The binder covers a mostly helical patch on DNA polymerase I from Pseudomonadota, where alanines, a tyrosine and an isoleucine form a nonpolar surface with charged residues nearby. The binder is a nanobody, numbered sequentially along its chain rather than by an antibody convention.

Target sequence: MARLLAIDGLNIVRRVYEASPEPDSDLKAEIALRHALSSFRTLINDHEPTHILPAFDFGGPTWRHALYAGYREGRQPMPQVLRDALPGFYATLASFGMHVVSIPEVEADDVIGTAVMRWLHEGRGAAVIATTDKDLHGLIAHGALVWDHFKGVWHDHAWVEKKFGVPPELLPDLLALMGDVTDSIPGVSKIGLKTGAKLLRAYGNIDAVMAGAGILPGALGESLRKEREILYLSRKLVELKTDVTLGVTWNKLAWEK

Starting nanobody: DVQLVESGGGLVNPGGSLRLSCAASGRTFGIHMMGWFRQAPGKEREFVVAISVNGVTLDAVSLEGRFTISRDNAKNTVYLQINSLRPEDTAVYYCASWTIILGPRPGTAELILYWGQGTLVTVSS

Computed backbone of the complex, before any changes:
Amino acid sequence: MARLLAIDGLNIVRRVYEASPEPDSDLKAEIALRHALSSFRTLINDHEPTHILPAFDFGGPTWRHALYAGYREGRQPMPQVLRDALPGFYATLASFGMHVVSIPEVEADDVIGTAVMRWLHEGRGAAVIATTDKDLHGLIAHGALVWDHFKGVWHDHAWVEKKFGVPPELLPDLLALMGDVTDSIPGVSKIGLKTGAKLLRAYGNIDAVMAGAGILPGALGESLRKEREILYLSRKLVELKTDVTLGVTWNKLAWEK
Amino acid sequence: DVQLVESGGGLVNPGGSLRLSCAASGRTFGIHMMGWFRQAPGKEREFVVAISVNGVTLDAVSLEGRFTISRDNAKNTVYLQINSLRPEDTAVYYCASWTIILGPRPGTAELILYWGQGTLVTVSS
Repeated sequence: MARLLAIDGLNIVRRVYEASPEPDSDLKAEIALRHALSSFRTLINDHEPTHILPAFDFGGPTWRHALYAGYREGRQPMPQVLRDALPGFYATLASFGMHVVSIPEVEADDVIGTAVMRWLHEGRGAAVIATTDKDLHGLIAHGALVWDHFKGVWHDHAWVEKKFGVPPELLPDLLALMGDVTDSIPGVSKIGLKTGAKLLRAYGNIDAVMAGAGILPGALGESLRKEREILYLSRKLVELKTDVTLGVTWNKLAWEK
Repeated sequence: DVQLVESGGGLVNPGGSLRLSCAASGRTFGIHMMGWFRQAPGKEREFVVAISVNGVTLDAVSLEGRFTISRDNAKNTVYLQINSLRPEDTAVYYCASWTIILGPRPGTAELILYWGQGTLVTVSS
């Protein structure tokens, strides 16, 4: 039975880089990328994939920036020394048979979403996503498996419900309601995790929440009624593309031990 | 085609408690949320509390937990327990039931809302 391992590349690389307190330098970047390579090898050993998708952001503006100019505006940029080291890292991965997929104008998340949805739709086998990014956890609703490499635990349906108060199929709606400071996604004023989850459990989805906004009291109801367009913009920003032209075949992603 | 009948209103002393009931009748499909509103003399109707089919509660923050809603889905009935009654709680209490009809496109859902006739709660001064 085939197994796809999709690796959220920068989710691992940046976390390893930032774990060191040292100032930015070429040496810090080199050490971090060696640890990241070790992490990729550990993932392969742990999950025994038949196919590997190392997905990395291409860089520059994406379709999300075109929708919302403020997208990721408050996010700290990748240190230049790390960015400069990535092409060499991609070459190293290729020498070990791991071929990076990085597509202009989309994010690594969209690459992963496209590949995982296609893999599962074609009935090829299990799809494992190595990430801690909450934006990818909605794919659990479609049968994806999410692995937190750093804690060594599965984020399954029950984990999502415990963490977020909603099932995975409602995660995109929740993230749209509450917003995301890291990605500068606005969300709706006065709505955080707890309130957003309650609304979604009560109403079932954001369309129903918005239709009922006239019933909701006080500042919360007023925010929903006033910020309808911002909510639906936020929902589009959270949505993964699943129709990216990847430019690779499954044979290209095949892992030969 | 949903009818809502409130009961249990009346005159109570300050600091007392009261339990209101609201029975829904008529066609049973399409009812997902039930709740209570109130209208004090000279004031606009205000939301008190709601409960979903699966027991999720939404309540007005200003009422600070003195109002407890419960639901019996088998009987299509909700209850409002009002504790530590104050003269300011004097109002007509309305039961409401609403459902959402989802439209064909995102953002096109519509609210269908039914009201009861109300039951008067008077808290003596």

All structures and binding effects here are computed, and however plausible, none is measured.

At the start, the nanobody's CDR1 and CDR2 loops gather around target A202. CDR3 reaches target Y203, D207, A208, A211, I215 and R228, while framework residues F37 and F47 rest on target I215 and P217, respectively. Each mutant is made from and compared with the template, meaning the best design so far.

The first mutant combines M33L in CDR1 with T57A in CDR2. M33 lies against target A202 and Y203, and the backbone of T57 hydrogen-bonds to target K198. The modelled interface deteriorates sharply. No reliable bound arrangement emerges, so contacts cannot show which change is responsible. Alanine keeps the backbone groups of threonine, but it might hold the loop differently.

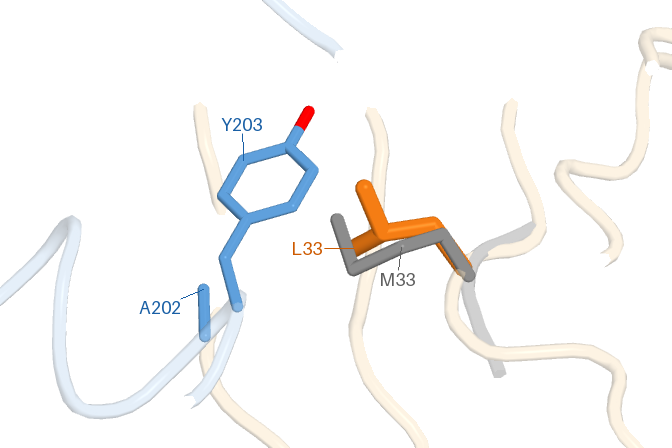
M33L overlaid on the template's pose near target A202 and Y203, with the old side chain gray, the new one orange and target residues blue. Throughout, dashed lines are the polar contacts of just the one model drawn; the description keeps to bonds found in a majority of the models.

Next come S52V in CDR2 and G107Y in CDR3. S52 touches target A202, while the G107 backbone hydrogen-bonds to target D207 and R228. Predicted affinity is far lower, and the nanobody cannot be placed with confidence. Glycine allows close approaches and backbone angles that tyrosine resists, which may matter here, although the branched valine could also contribute.

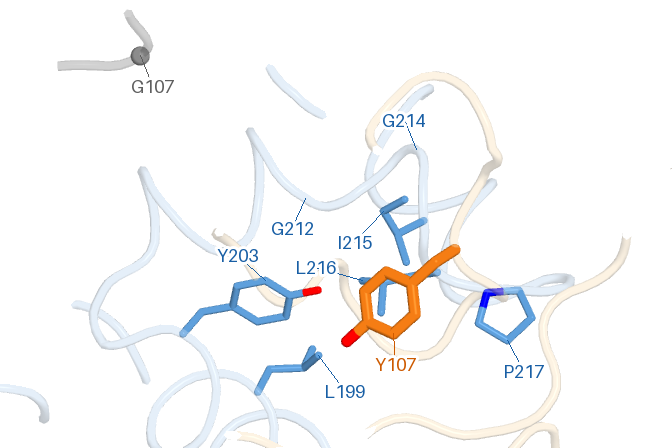
G107Y overlaid on the template's pose, with target residues including Y203, G212 and I215.

L111Y replaces a CDR3 leucine that leans on target I215. This change is predicted to impair binding severely. The position of the nanobody becomes uncertain, perhaps because a broad, rigid ring does not fit where the leucine sits.

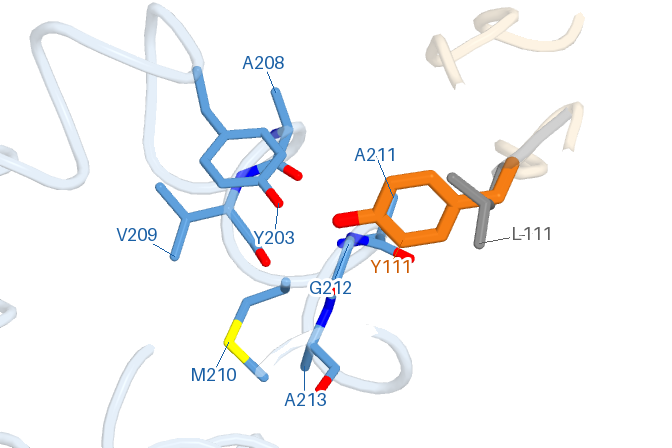
L111Y overlaid on the template's pose, with target Y203 and A208 through A213.

W98F alters a CDR3 tryptophan that hydrogen-bonds to target Y203 and lies against I215. Predicted binding is essentially unchanged, so the template stays. F98 keeps the I215 contact but cannot make the hydrogen bond. Binder V56, L58 and P106 gain contacts with target K198, Y203 and Y232, respectively, while binder I100 leaves A211, and L111 and L113 leave I215. The hydrogen bond seems dispensable, or else the gains offset the losses.

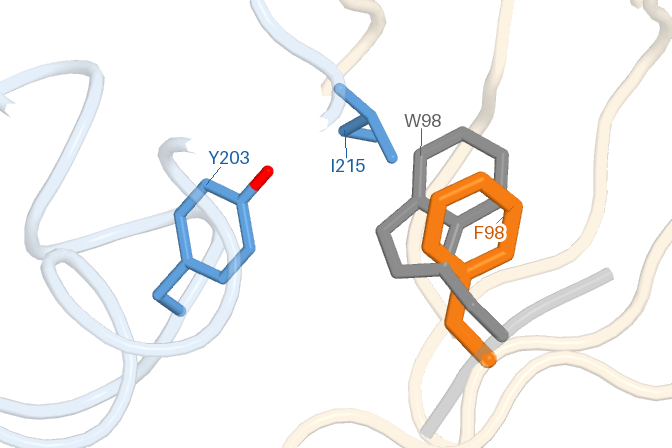
W98F beside target Y203 and I215.

I100V and A109G each trim a carbon from CDR3. I100 touches target Y203, A208 and A211, and A109 sits against target D207. The modelled interface holds about level, and neither change is kept. V100 reaches the same partners, whereas G109 only grazes target A211. Binder H32 gains a hydrogen bond to the target A202 backbone, and binder F47 and L102 meet target L216 and D207, respectively, possibly making up for the lost bulk.

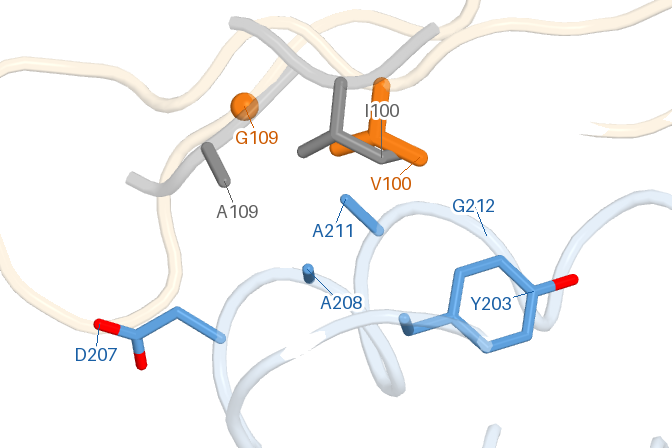
I100V and A109G with target Y203, D207, A208, A211 and G212.

Another mutant pairs G107N with L111E, changing the glycine bonded to target D207 and R228 and the leucine on target I215. Predicted binding is greatly reduced, with no dependable picture of the complex. Asparagine may crowd the backbone contact, and glutamate would bring a charge to a nonpolar surface. Either could account for the loss.

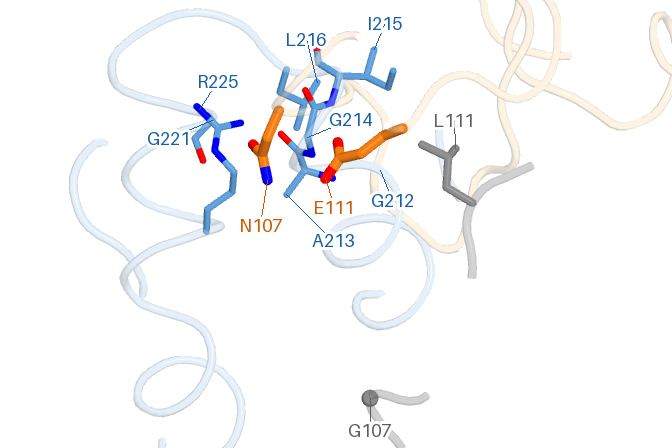
G107N and L111E overlaid on the template's pose, with target residues including G212, I215 and R225.

L111M exchanges the same leucine on target I215 for methionine. Predicted affinity is higher, and this mutant becomes the template. M111 settles on target A211 and G212, while binder V56 picks up target K198 and binder P106 picks up Y232. Binder W98 loses its hydrogen bond to target Y203, and I100 its contact with A211. A flexible, unbranched, nonpolar chain probably follows these small target residues better than leucine, without the bulk of tyrosine or the charge of glutamate.

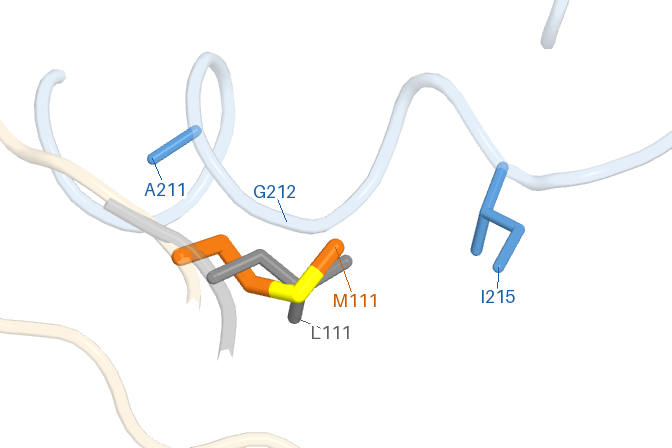
L111M with target A211, G212 and I215.

T57Y puts an aromatic ring on the CDR2 residue whose backbone bonds to target K198. Predicted affinity stays about the same, and the change is not carried forward. Y57 preserves the bond, though binder V56 loses touch with K198. Because the contact runs through the main chain, the larger side chain apparently adds little.

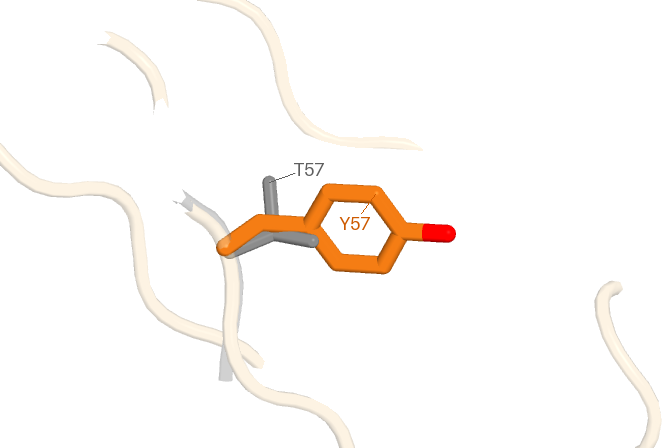
T57Y, with no target residue close enough to be drawn.

W98I and E110K arrive together in CDR3. In the current template, W98 hydrogen-bonds to the backbone of target G212 and presses on G212 and I215, while E110 only brushes target A211. The modelled interface improves, and both changes join the template. I98 and K110 make only light contact, with I215 and A211, respectively. However, binder F47 and M111 now reach target I215, with M111 giving up A211, and binder L58 gains contact with target A202. Removing the large ring may let its neighbors close around I215, but the charge reversal could matter too, and the effects cannot be separated.

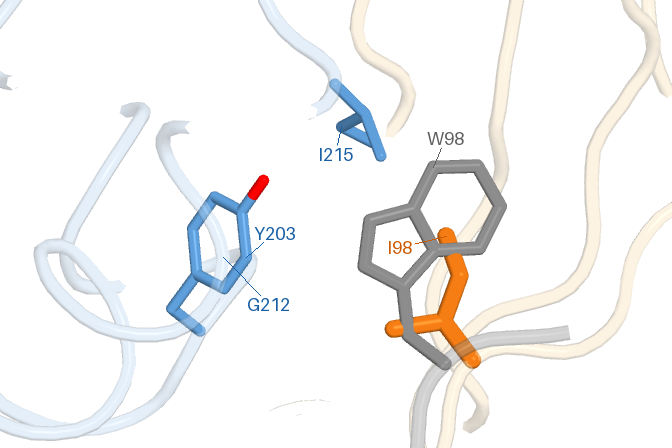
W98I with target Y203, G212 and I215.

In CDR1, H32N is combined with M33L. H32 hydrogen-bonds to the backbone of target A202 and Y203, and both H32 and M33 lie against Y203. The pair is predicted to improve binding and is carried forward. L33 stays on Y203, while N32 has no consistent partner on the target, so the contacts do not explain the gain. Leucine is evidently acceptable at position 33 here, suggesting that the first mutant suffers from T57A or from its different surroundings.

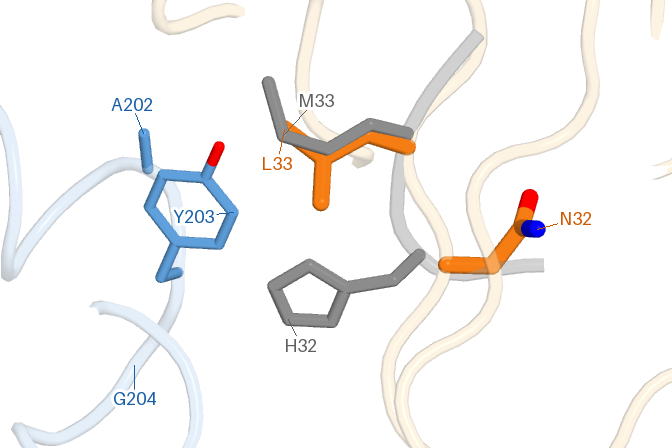
H32N and M33L with target A202, Y203 and G204.

A109N enlarges the CDR3 alanine that rests on target D207. Predicted binding is strongly reduced, and the template keeps its alanine. The mutant has no trustworthy placement on the target. Since glycine is tolerated here alongside I100V, a reasonable inference is that the position has room only for a small residue.

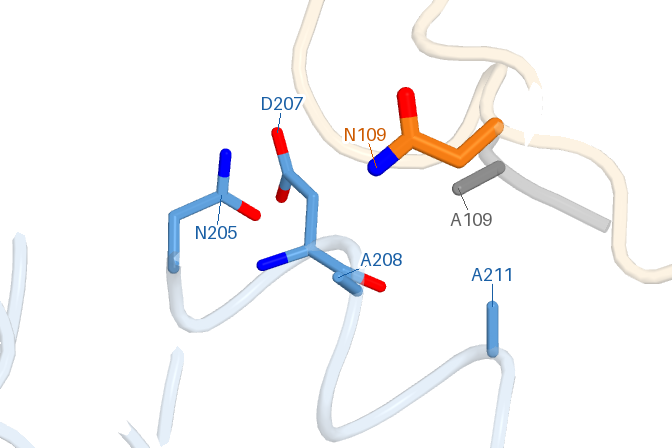
A109N with target N205, D207, A208 and A211.

V56R and P106R introduce arginines into CDR2 and CDR3. V56 contacts target R201 and A202, and P106 lies against target Y232. Predicted affinity is much lower, and the bound geometry is left unresolved. Arginine at position 56 may be repelled by target R201, while losing proline may loosen the loop beside binder G107. Neither change is tested alone, and neither is kept.

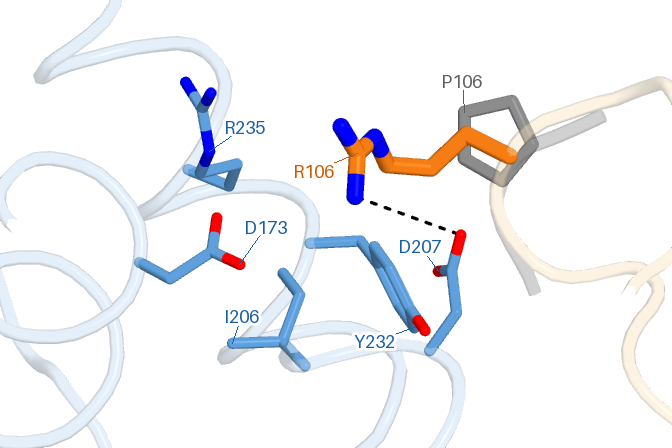
P106R with target D173, I206, D207, Y232 and R235.

L33T places a shorter, polar side chain where leucine meets target Y203. The modelled interface deteriorates markedly, so leucine stays. T33 merely skims target A202, and binder L113 loses target I215, although binder I100 regains A211. Threonine probably lacks the nonpolar reach that lets both methionine and leucine cover the tyrosine.

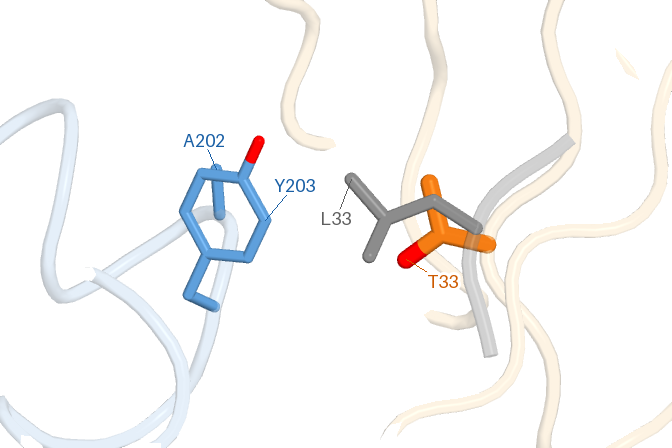
L33T beside target A202 and Y203.

I31T in CDR1 is paired with S52D in CDR2. I31 makes glancing contact with target Y203, N205 and A208, and S52 sits on target A202. Together they are predicted to impair binding heavily, and the template stands. T31 has no lasting contact, and D52 only brushes target R201 and A202. Binder D59 gains a salt bridge to target K198, and binder F47 and I100 reach target L216 and A211, respectively, but the T57 backbone bond to K198 disappears. A carboxylate may be hard to accommodate against A202 and may displace CDR2, though I31T could share the blame. A new salt bridge is no guarantee of higher predicted affinity.

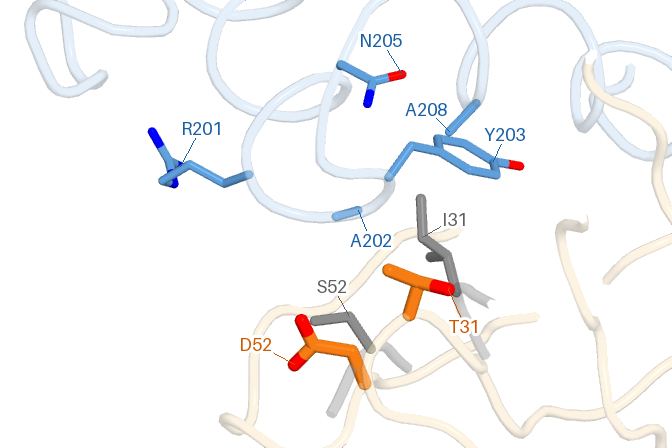
S52D and I31T with target R201, A202, Y203, N205 and A208.

The best design overall carries H32N, M33L, W98I, E110K and L111M. Its predicted binding is greatly improved over the start, and its interface is modelled with confidence.

Final nanobody: DVQLVESGGGLVNPGGSLRLSCAASGRTFGINLMGWFRQAPGKEREFVVAISVNGVTLDAVSLEGRFTISRDNAKNTVYLQINSLRPEDTAVYYCASITIILGPRPGTAKMILYWGQGTLVTVSS

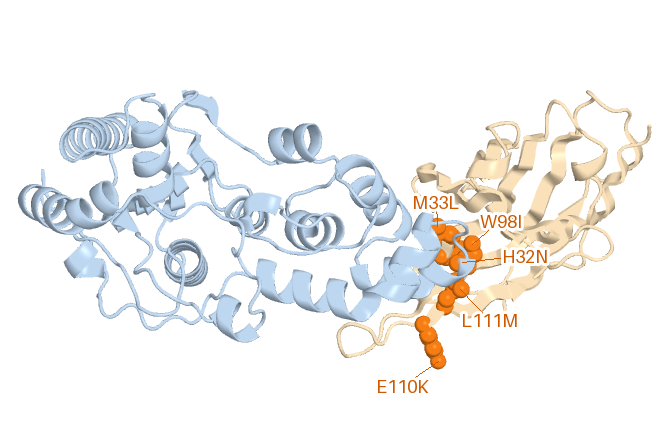
The whole final complex, with the target pale blue, the binder pale orange and side chains that differ from the start as orange spheres.

Against this target, the predictions favor closely fitted nonpolar contacts. Target I215 is surrounded by binder F37, F47, I98, M111 and L113. Methionine at position 111 is the only improvement shown by a single change, and position 98 needs neither tryptophan nor its hydrogen bond. Target Y203 is covered by binder L33, L58 and I100, with position 33 calling for a nonpolar chain of roughly leucine's reach. Binder S52 and V56 sit on target A202, and P106 on Y232.

The hydrogen bonds that persist come from the binder's backbone, at position 57 to target K198 and at G107 to target D207 and R228. Position 57 accepts threonine or tyrosine, while the predictions favor keeping glycine at 107 and a very small residue at 109. They argue directly against tyrosine at 111, asparagine at 109 and threonine at 33. With less certainty, because those changes come in pairs, they also discourage charged side chains at binder positions 52, 56, 106 and 111.